A nanobody against DivK, variant by variant

The target is the polar-differentiation response regulator DivK.

Target sequence: MPKVLLVEDNEMNRDMLSRRLKRKGFDILIAVDGGQGVEMAHAESPDLILMDMSLPVKDGWTATRELKADDATKHIPVIALTAHAMSGDREQALEAGCDDYDTKPIELPRLLSKIETLLS

Starting nanobody, numbered sequentially rather than by an antibody scheme: EVQLVESGGGLVQPGGSLTLSCAASGSDFIISRMAWYRQAPGKKRELVAGINFSGSKNYMDSVKGRFTISRDNAKNSVYLQMNSLRAEDTAVYYCAARVFSIDAKHYWGQGTLVTVSS

Computed backbone of the complex, before any changes:
Amino acid sequence: MPKVLLVEDNEMNRDMLSRRLKRKGFDILIAVDGGQGVEMAHAESPDLILMDMSLPVKDGWTATRELKADDATKHIPVIALTAHAMSGDREQALEAGCDDYDTKPIELPRLLSKIETLLS
Amino acid sequence: EVQLVESGGGLVQPGGSLTLSCAASGSDFIISRMAWYRQAPGKKRELVAGINFSGSKNYMDSVKGRFTISRDNAKNSVYLQMNSLRAEDTAVYYCAARVFSIDAKHYWGQGTLVTVSS
């Protein structure tokens, strides 16, 4: 059962996405800010991270850069979850070291395709 | 829009080595993941090795320690170094790429044949 760390500060988004992913056979871990996300990546060694980029305390871009700079966590695939924005999100995700990105509101079939690709 | 061209296949003796190359071309694209798949006659296509943009790699069990995947992001190219080849490695090898995009676009090459035979 693949272990996915969801880093998301919004309770409704967190609850909705985690429930949908659990129904698809994933083991879901939750972090509510970028700092907790980094800590849990080290402690729990998830198979993939879904990183909301608009996080309090430590934003998702910063958290991702930290994960990708550390030998212990740099190999964990990261998908950036961004607000529906025009330009810049792709470039920011690349600069942070993300392996892919997607937008909110979540279109689950598309997100699952990206998750499956990175885990396969 | 993105084209993948494989090269480097051929006939080789057991225990030998080959390097497969795949180059992506097109306009205004970034590759998020590149992978090699193979398909032997009468068998389903299977993932051999993959490499993400960040450099993380994965391999099927039967090739671990023998095959090495690498990528050159500046050249939009992926390579598969295949050592200690066995008859079971005989297949058409396909390059696949996922582009960095919302639409999860995925591309395949036409394949390159690898034959391992004495």
């Amino acid at each position: 059962m693949p272990k996915v760390l969801l880093v998301e500060d919004n309770e409704m988004n967190r609850d909705m996405l985690s429930r949908r992913l659990k129904r698809k056979g994933f083991d879901i871990l939750i972090a509510v800010d970028g700092g907790q996300g980094v800590e849990m990546a080290h402690a729990e060694s998830p198979d993939l991270i879904l990183m909301d980029m608009s996080l309090p305390v430590k934003d998702g871009w910063t958290a991702t850069r930290e994960l990708k700079a550390d030998d212990a966590t740099k190999h964990i695939p990261v998908i950036a979850l961004t607000a529906h924005a025009m330009s810049g999100d792709r470039e920011q995700a690349l600069e942070a070291g993300c392996d892919d990105y997607d937008t909110k509101p979540i279109e689950l079939p598309r997100l699952l395709s990206k998750i499956e690709t990175l885990l396969s | 829009e993105v084209q993948l061209v494989e090269s480097g296949g051929g006939l080789v003796q057991p225990g030998g080595s080959l390097t497969l190359s795949c180059a992506a071309s097109g306009s205004d694209f970034i590759i998020s993941r590149m992978a090699w798949y193979r398909q032997a006659p009468g068998k389903k296509r299977e993932l051999v090795a993959g490499i993400n943009f960040s450099g993380s790699k994965n391999y099927m069990d039967s090739v671990k320690g023998r095959f090495t995947i690498s990528r050159d992001n500046a050249k939009n190219s992926v390579y598969l170094q295949m050592n200690s080849l066995r008859a079971e490695d005989t297949a058409v090898y396909y390059c696949a790429a996922r582009v960095f995009s919302i639409d999860a676009k995925h591309y395949w090459g036409q394949g390159t044949l690898v034959t391992v035979s004495s």

All structures and binding effects here are computed rather than measured, and they could be mistaken.

The first variant is A104E. In the starting design, which is the initial running best, A104 of the binder's CDR3 loop rests against target K114. If A104E is introduced, predicted binding stays about the same. The glutamate lies against target R110 and S113 without forming a salt bridge, and binder I102 loses its backbone hydrogen bond to target R110. The gain and loss may cancel, and the mutation is not kept.

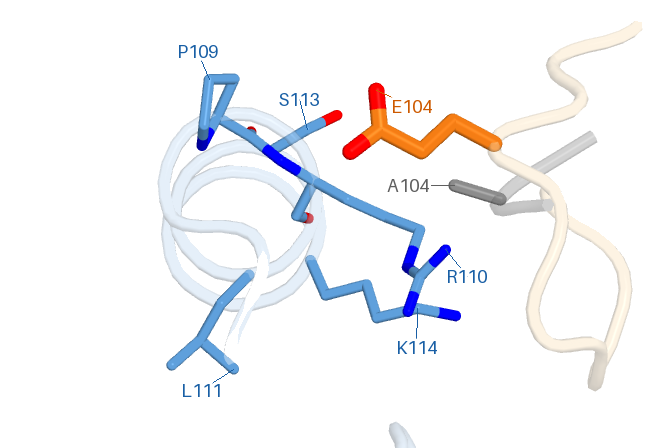
A104E near target R110, S113 and K114, with the old side chain in gray, the new one in orange and target residues in blue. Here and below, any dashes link polar atoms that lie close in one sampled model; some don't hold up in repeat predictions, and the text doesn't count them.

Next is R33N + I102K. In CDR1, R33 hydrogen-bonds to the backbone of target T117 and S120, while I102 in CDR3 sits against target Y101, D102, T103 and R110. R33N + I102K likely disfavors complex formation. The variant cannot be placed reliably on the target, so its contacts are unknown. A lysine may be unwelcome near the positive target R110, but either mutation could be responsible.

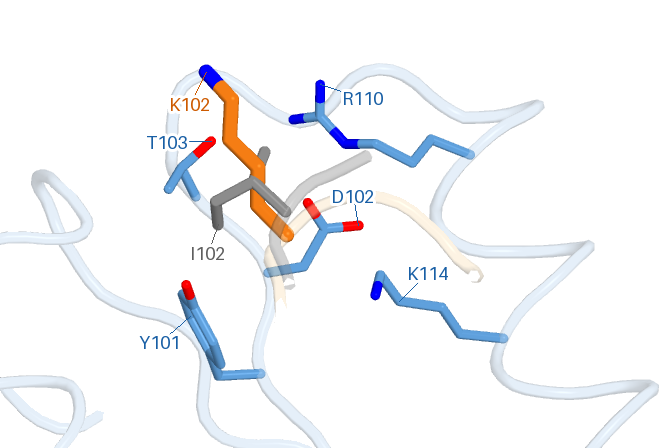
I102K with target Y101, D102, T103 and R110.

Let's talk about S54K + F100N. In CDR2, S54 touches target K68 and hydrogen-bonds to target D99, while F100 in CDR3 covers target R90, A93, L94 and D99 through Y101. The pair is predicted to hurt binding. No dependable pose emerges, so the reasons are guesses: lysine may repel target K68, and asparagine may be too small and polar to replace the ring.

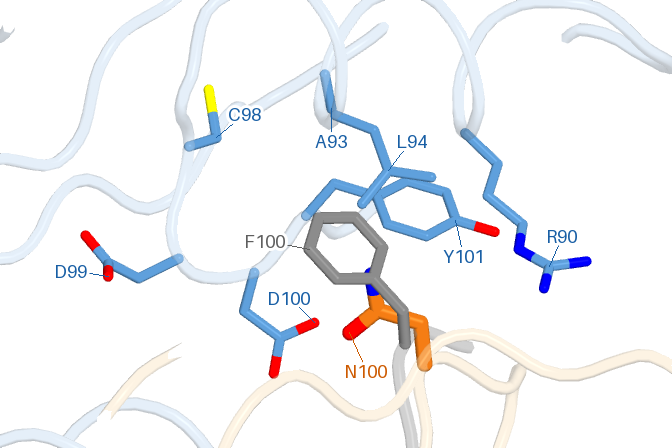
F100N, with the variant laid onto the earlier design's pose, among target R90, L94, D99 and Y101.

F100M changes the same phenylalanine, which spans target helix residues R90 and L94 and strand residues D100 and Y101. Relative to the running best, F100M seems to favor complex formation strongly in the predictions. Methionine keeps a smaller footprint, on target R90, D99 and Y101. Binder D28 gains a salt bridge and a backbone hydrogen bond to target R90, although it also nears the like-charged target E91. A flexible hydrophobic side chain may let neighboring loops settle more comfortably than a rigid ring does. This variant becomes the running best.

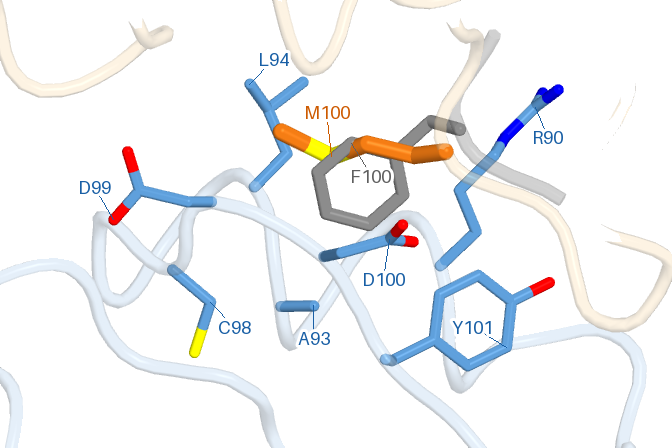
F100M among target R90, L94, D99 and Y101.

In N58E + I102P, the CDR2 asparagine being replaced touches target S120. Binder I102 lies along target Y101 through T103 and R110, with backbone hydrogen bonds to target R110 and K114. With both mutations in place, the target is predicted to be engaged far worse than by the running best. Binder E58 still touches target S120, but the proline retains only the contact with target Y101 and the bond to R110. Proline has no backbone NH to donate, which may explain the lost bond, though the glutamate could share the blame.

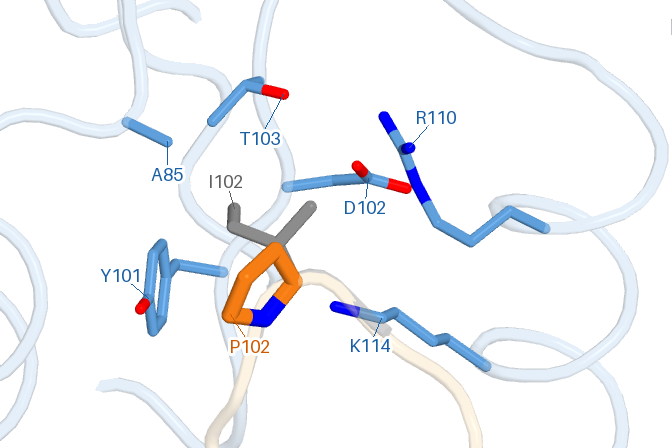
I102P beside target Y101, D102, T103, R110 and K114.

R98H + D103E alters CDR3, where R98 hydrogen-bonds to target S113 and T117 and D103 only grazes target R110. Under these mutations, the interface is expected to become stronger. Histidine gives up those hydrogen bonds but stays against target T117, the glutamate forms a salt bridge with target R110, and binder S56 picks up target P77. Glutamate's extra methylene plausibly brings its charge within reach, although neither mutation is tested alone. Both join F100M in the running best.

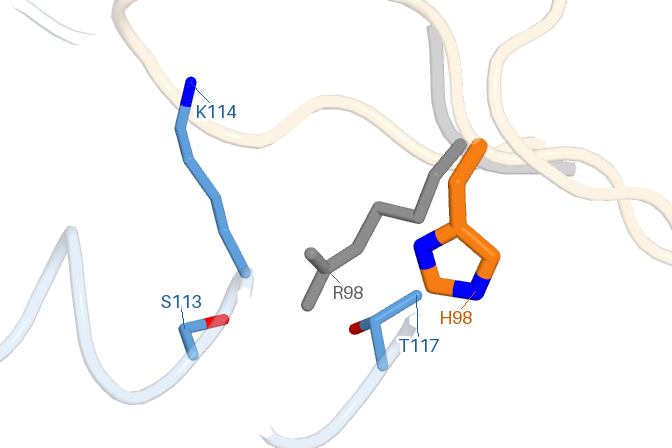
R98H next to target S113, K114 and T117.

N52Y replaces a CDR2 asparagine that touches target L118 and hydrogen-bonds to its backbone. If N52Y is introduced, binding is predicted to weaken. Tyrosine keeps that bond and reaches target P77, and binder S32 and H98 gain contacts, but binder R33 loses its hold on target T117. The ring may fit only by disturbing its neighbors.

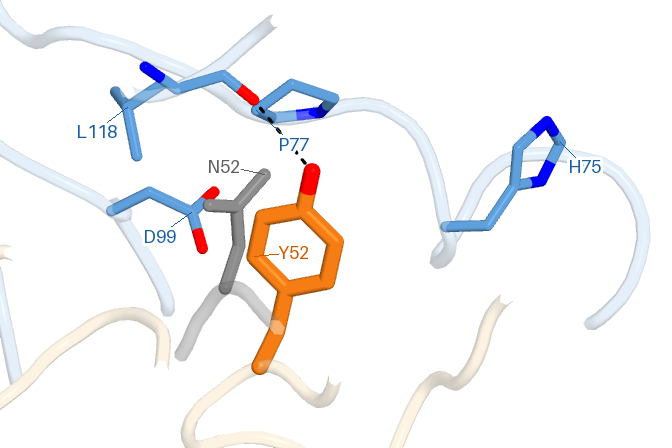
N52Y with target H75, P77, D99 and L118.

S54A + S101G removes serines from CDR2 and CDR3. Binder S54 hydrogen-bonds through its backbone to target H75 and D99 and through its hydroxyl to D99, while binder S101 makes a backbone bond to target K114. The pair likely disfavors complex formation by a wide margin. Alanine makes no lasting contact, and glycine adds a backbone bond to target D100. Binder D28 and R33 lose hydrogen bonds to target R90 and T117, respectively. The missing hydroxyl at 54 and a looser CDR3 could both contribute.

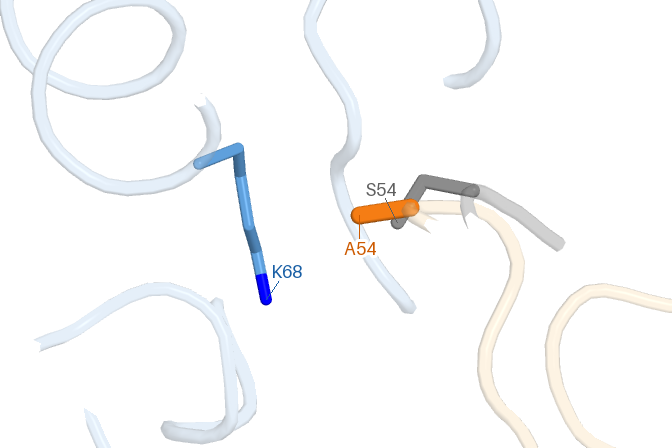
S54A, with the old binder laid onto the new pose, near target K68.

Let's talk about I30L, at a CDR1 position that leans on target R90 and L94. It hurts predicted binding. Leucine touches the same residues, binder N58 gains a hydrogen bond to the backbone of target S120, and binder D28 is no longer close to target E91. These contacts do not explain the decline.

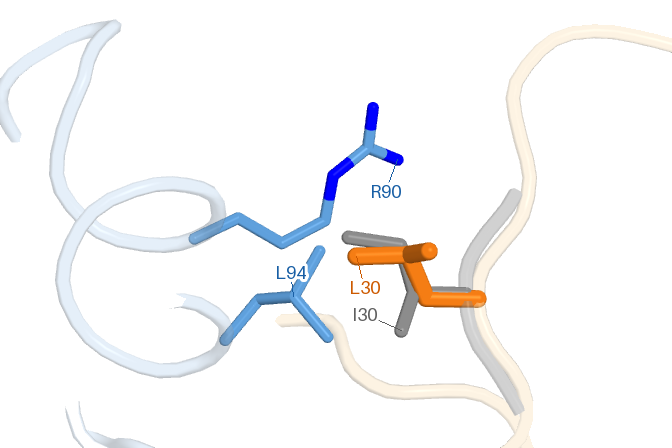
I30L against target R90 and L94.

G55I adds a side chain to a CDR2 glycine that only brushes target H75. Relative to the running best, G55I seems to leave modelled complex formation about unchanged. Isoleucine finds no steady partner. Binder S54 gains a hydrogen bond to the backbone of target H75, while binder S56 leaves target P77. Position 55 probably tolerates bulk because it lies at the edge of the interface. The running best keeps its glycine.

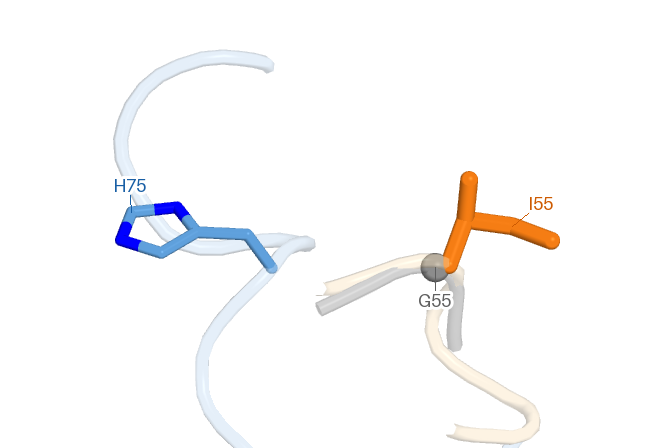
G55I near target H75.

N52S + F53Y changes adjacent CDR2 residues. Binder N52 bonds to the backbone of target L118, and binder F53 lies on target L94, G97 and D99, with a backbone hydrogen bond to the last. With this pair in place, the target is expected to be engaged worse than by the running best. Serine bonds to target D99 instead of L118, and tyrosine loses target G97. Serine may be too short to do asparagine's job, but its effect cannot be separated from the tyrosine's.

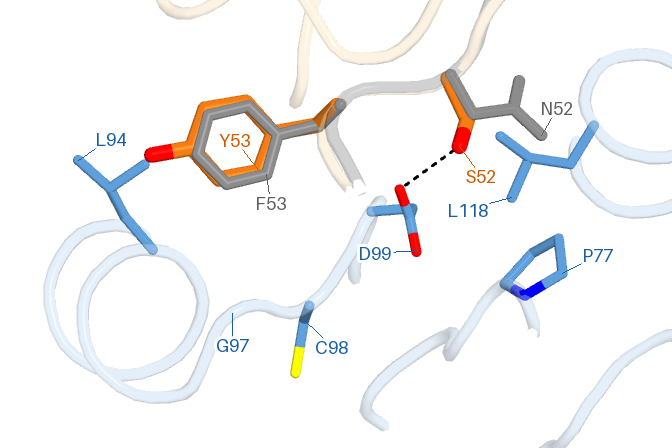
N52S + F53Y among target L94, G97, D99 and L118.

S54G + G55N replaces the CDR2 serine bonded to target H75 and D99, along with the glycine that skims target H75. Under these mutations, the computed interface becomes weaker. Binder G54 keeps only a backbone bond to target D99, and the asparagine has no stable contact. Binder S56 and N58 trade packing for hydrogen bonds to the target's backbone. Since position 55 accepts isoleucine, loss of the serine is the likelier cause.

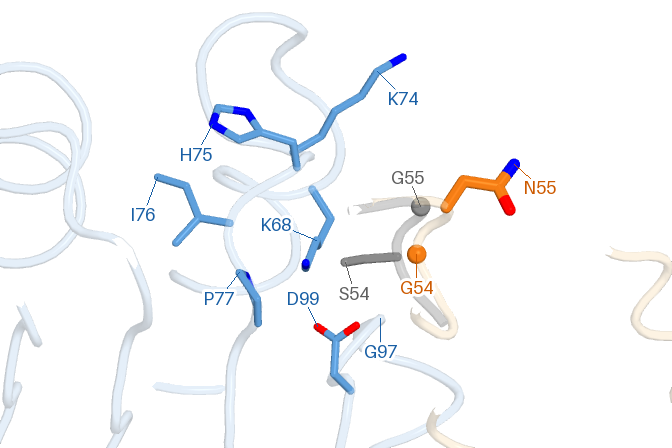
S54G + G55N with target K68, H75, P77 and D99.

I30L + S101G combines mutations at the isoleucine touching target R90 and L94 and the serine whose backbone bonds to target K114. If both are introduced, predicted binding weakens greatly. The binder shifts on the target, with leucine also touching target E91 and glycine also bonding to target D100. Binder D28 and R33 lose the same hydrogen bonds as in S54A + S101G. That repetition, and the milder effect of I30L alone, suggest that a flexible glycine at 101 unsettles the wider interface.

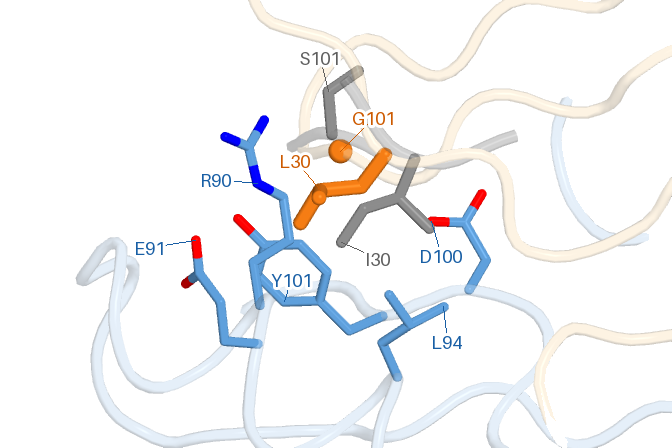
I30L + S101G with target R90, E91, L94 and D100.

M100F restores the starting residue where methionine touches target R90, D99 and Y101. M100F likely disfavors complex formation, and heavily so. The ring reaches further, adding target A93, L94, C98 and D100, yet binder D28 and F53 lose their backbone hydrogen bonds to target R90 and D99, respectively. This mirrors F100M and suggests that a broad footprint at one position can cost more in the neighboring loops than it earns.

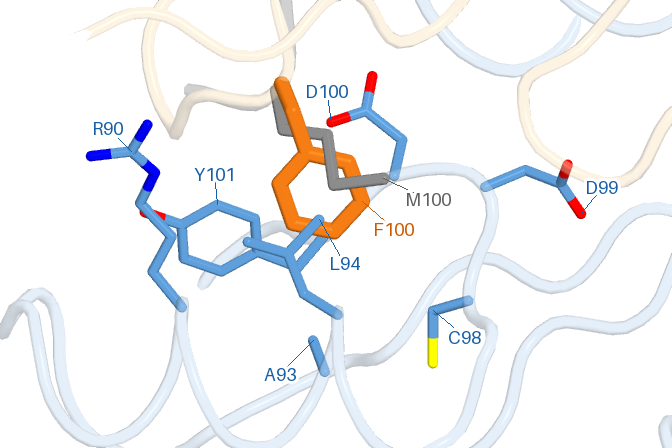
M100F among target R90, A93, L94, D99 and Y101.

Let's talk about N52W + E103W, which replaces the asparagine bonded to target L118 and the glutamate paired with target R110. It is predicted to hurt binding badly. The pose is too uncertain for contacts to be read. Tryptophan cannot form the salt bridge at 103 and may crowd position 52, so either mutation could matter.

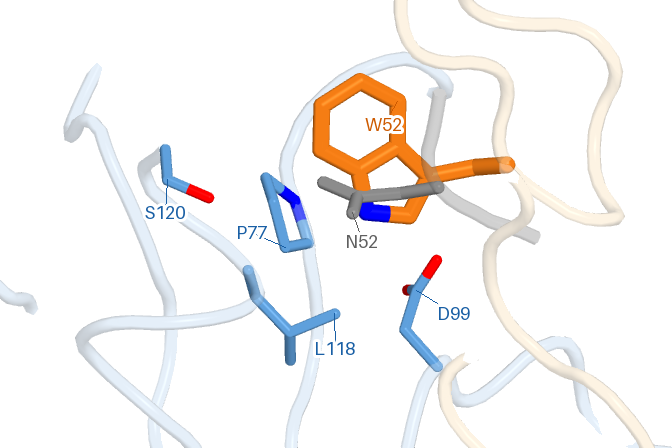
N52W near target P77, D99, L118 and S120.

N52R + F53Y again changes the asparagine on target L118 and the phenylalanine on target L94, G97 and D99. Relative to the running best, the pair seems to disfavor modelled complex formation sharply. Arginine keeps the bond to target L118 and touches P77, but tyrosine holds only target L94, and binder S54 loses its hydrogen bonds to target H75 and D99. Those bonds survive in N52S + F53Y, so the long arginine may be pushing CDR2 out of place.

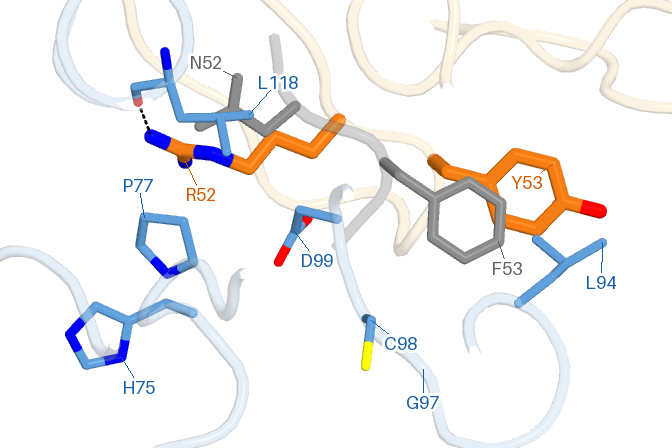
N52R + F53Y among target P77, L94, D99 and L118.

R33H + G55Y involves CDR1 and CDR2. Binder R33 rests on target T117 and L118 and hydrogen-bonds to target T117 and S120, while binder G55 scarcely meets target H75. With these mutations in place, the target is predicted to be engaged better than by the running best. Histidine keeps the bond to the backbone of target T117 and lies against T117 and S120. Tyrosine makes no persistent contact, and binder S56 exchanges its contact with target P77 for a hydrogen bond to the backbone of target H75. A compact histidine may suit the end of the target's helix, or tyrosine may influence the shape of CDR2, but the contacts do not settle which. Both mutations are kept.

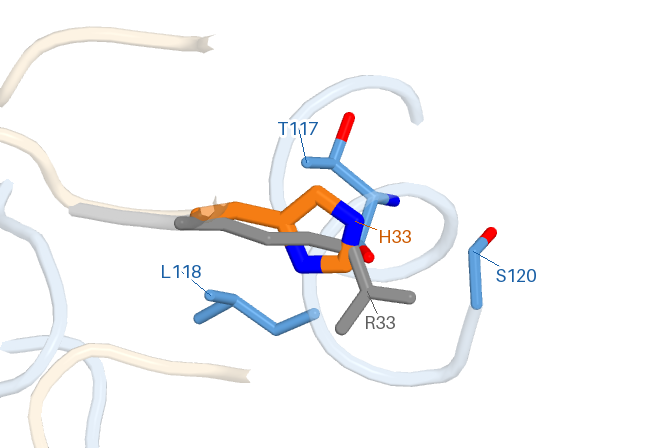
R33H beside target T117, L118 and S120.

The best design overall carries R33H + G55Y + R98H + F100M + D103E. It is predicted to bind far better than the starting nanobody, and its interface is modelled with confidence.

Final sequence: EVQLVESGGGLVQPGGSLTLSCAASGSDFIISHMAWYRQAPGKKRELVAGINFSYSKNYMDSVKGRFTISRDNAKNSVYLQMNSLRAEDTAVYYCAAHVMSIEAKHYWGQGTLVTVSS

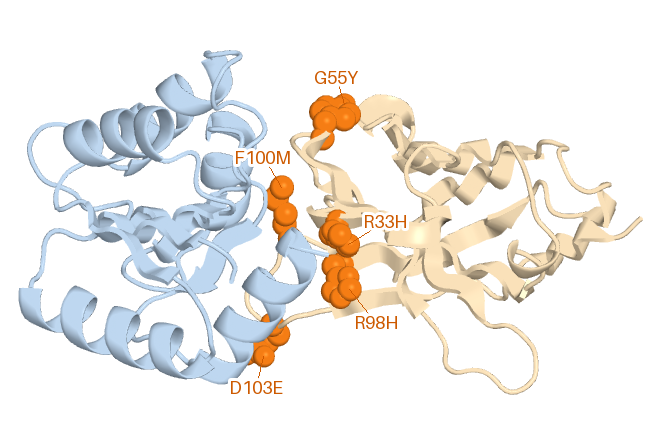
The whole final complex, with the target in pale blue, the binder in pale orange and the side chains that differ from the start as orange spheres.

For this surface of DivK, the predictions most clearly favor a flexible hydrophobic side chain at binder position 100, with methionine against target R90, D99 and Y101. Further along CDR3, they favor keeping S101 and I102, whose backbones bond to the target helix bearing R110 and K114 while the isoleucine covers the adjacent strand. A glutamate at 103, long enough to reach target R110, and histidines at 33 and 98 against target T117 are also favored, though only as parts of paired mutations.

In CDR1, the preferred designs keep D28 paired with target R90 and I30 on target R90 and L94. In CDR2, they keep a modest polar side chain, N52, at the backbone of target L118, the F53 ring on target L94, and the S54 hydroxyl on target D99. Binder position 55 tolerates bulk. The predictions argue against phenylalanine at 100, leucine at 30 and large residues at 52. On the less direct evidence of paired mutations, they also discourage glycine at 101, proline or lysine at 102, and giving up the serine at 54.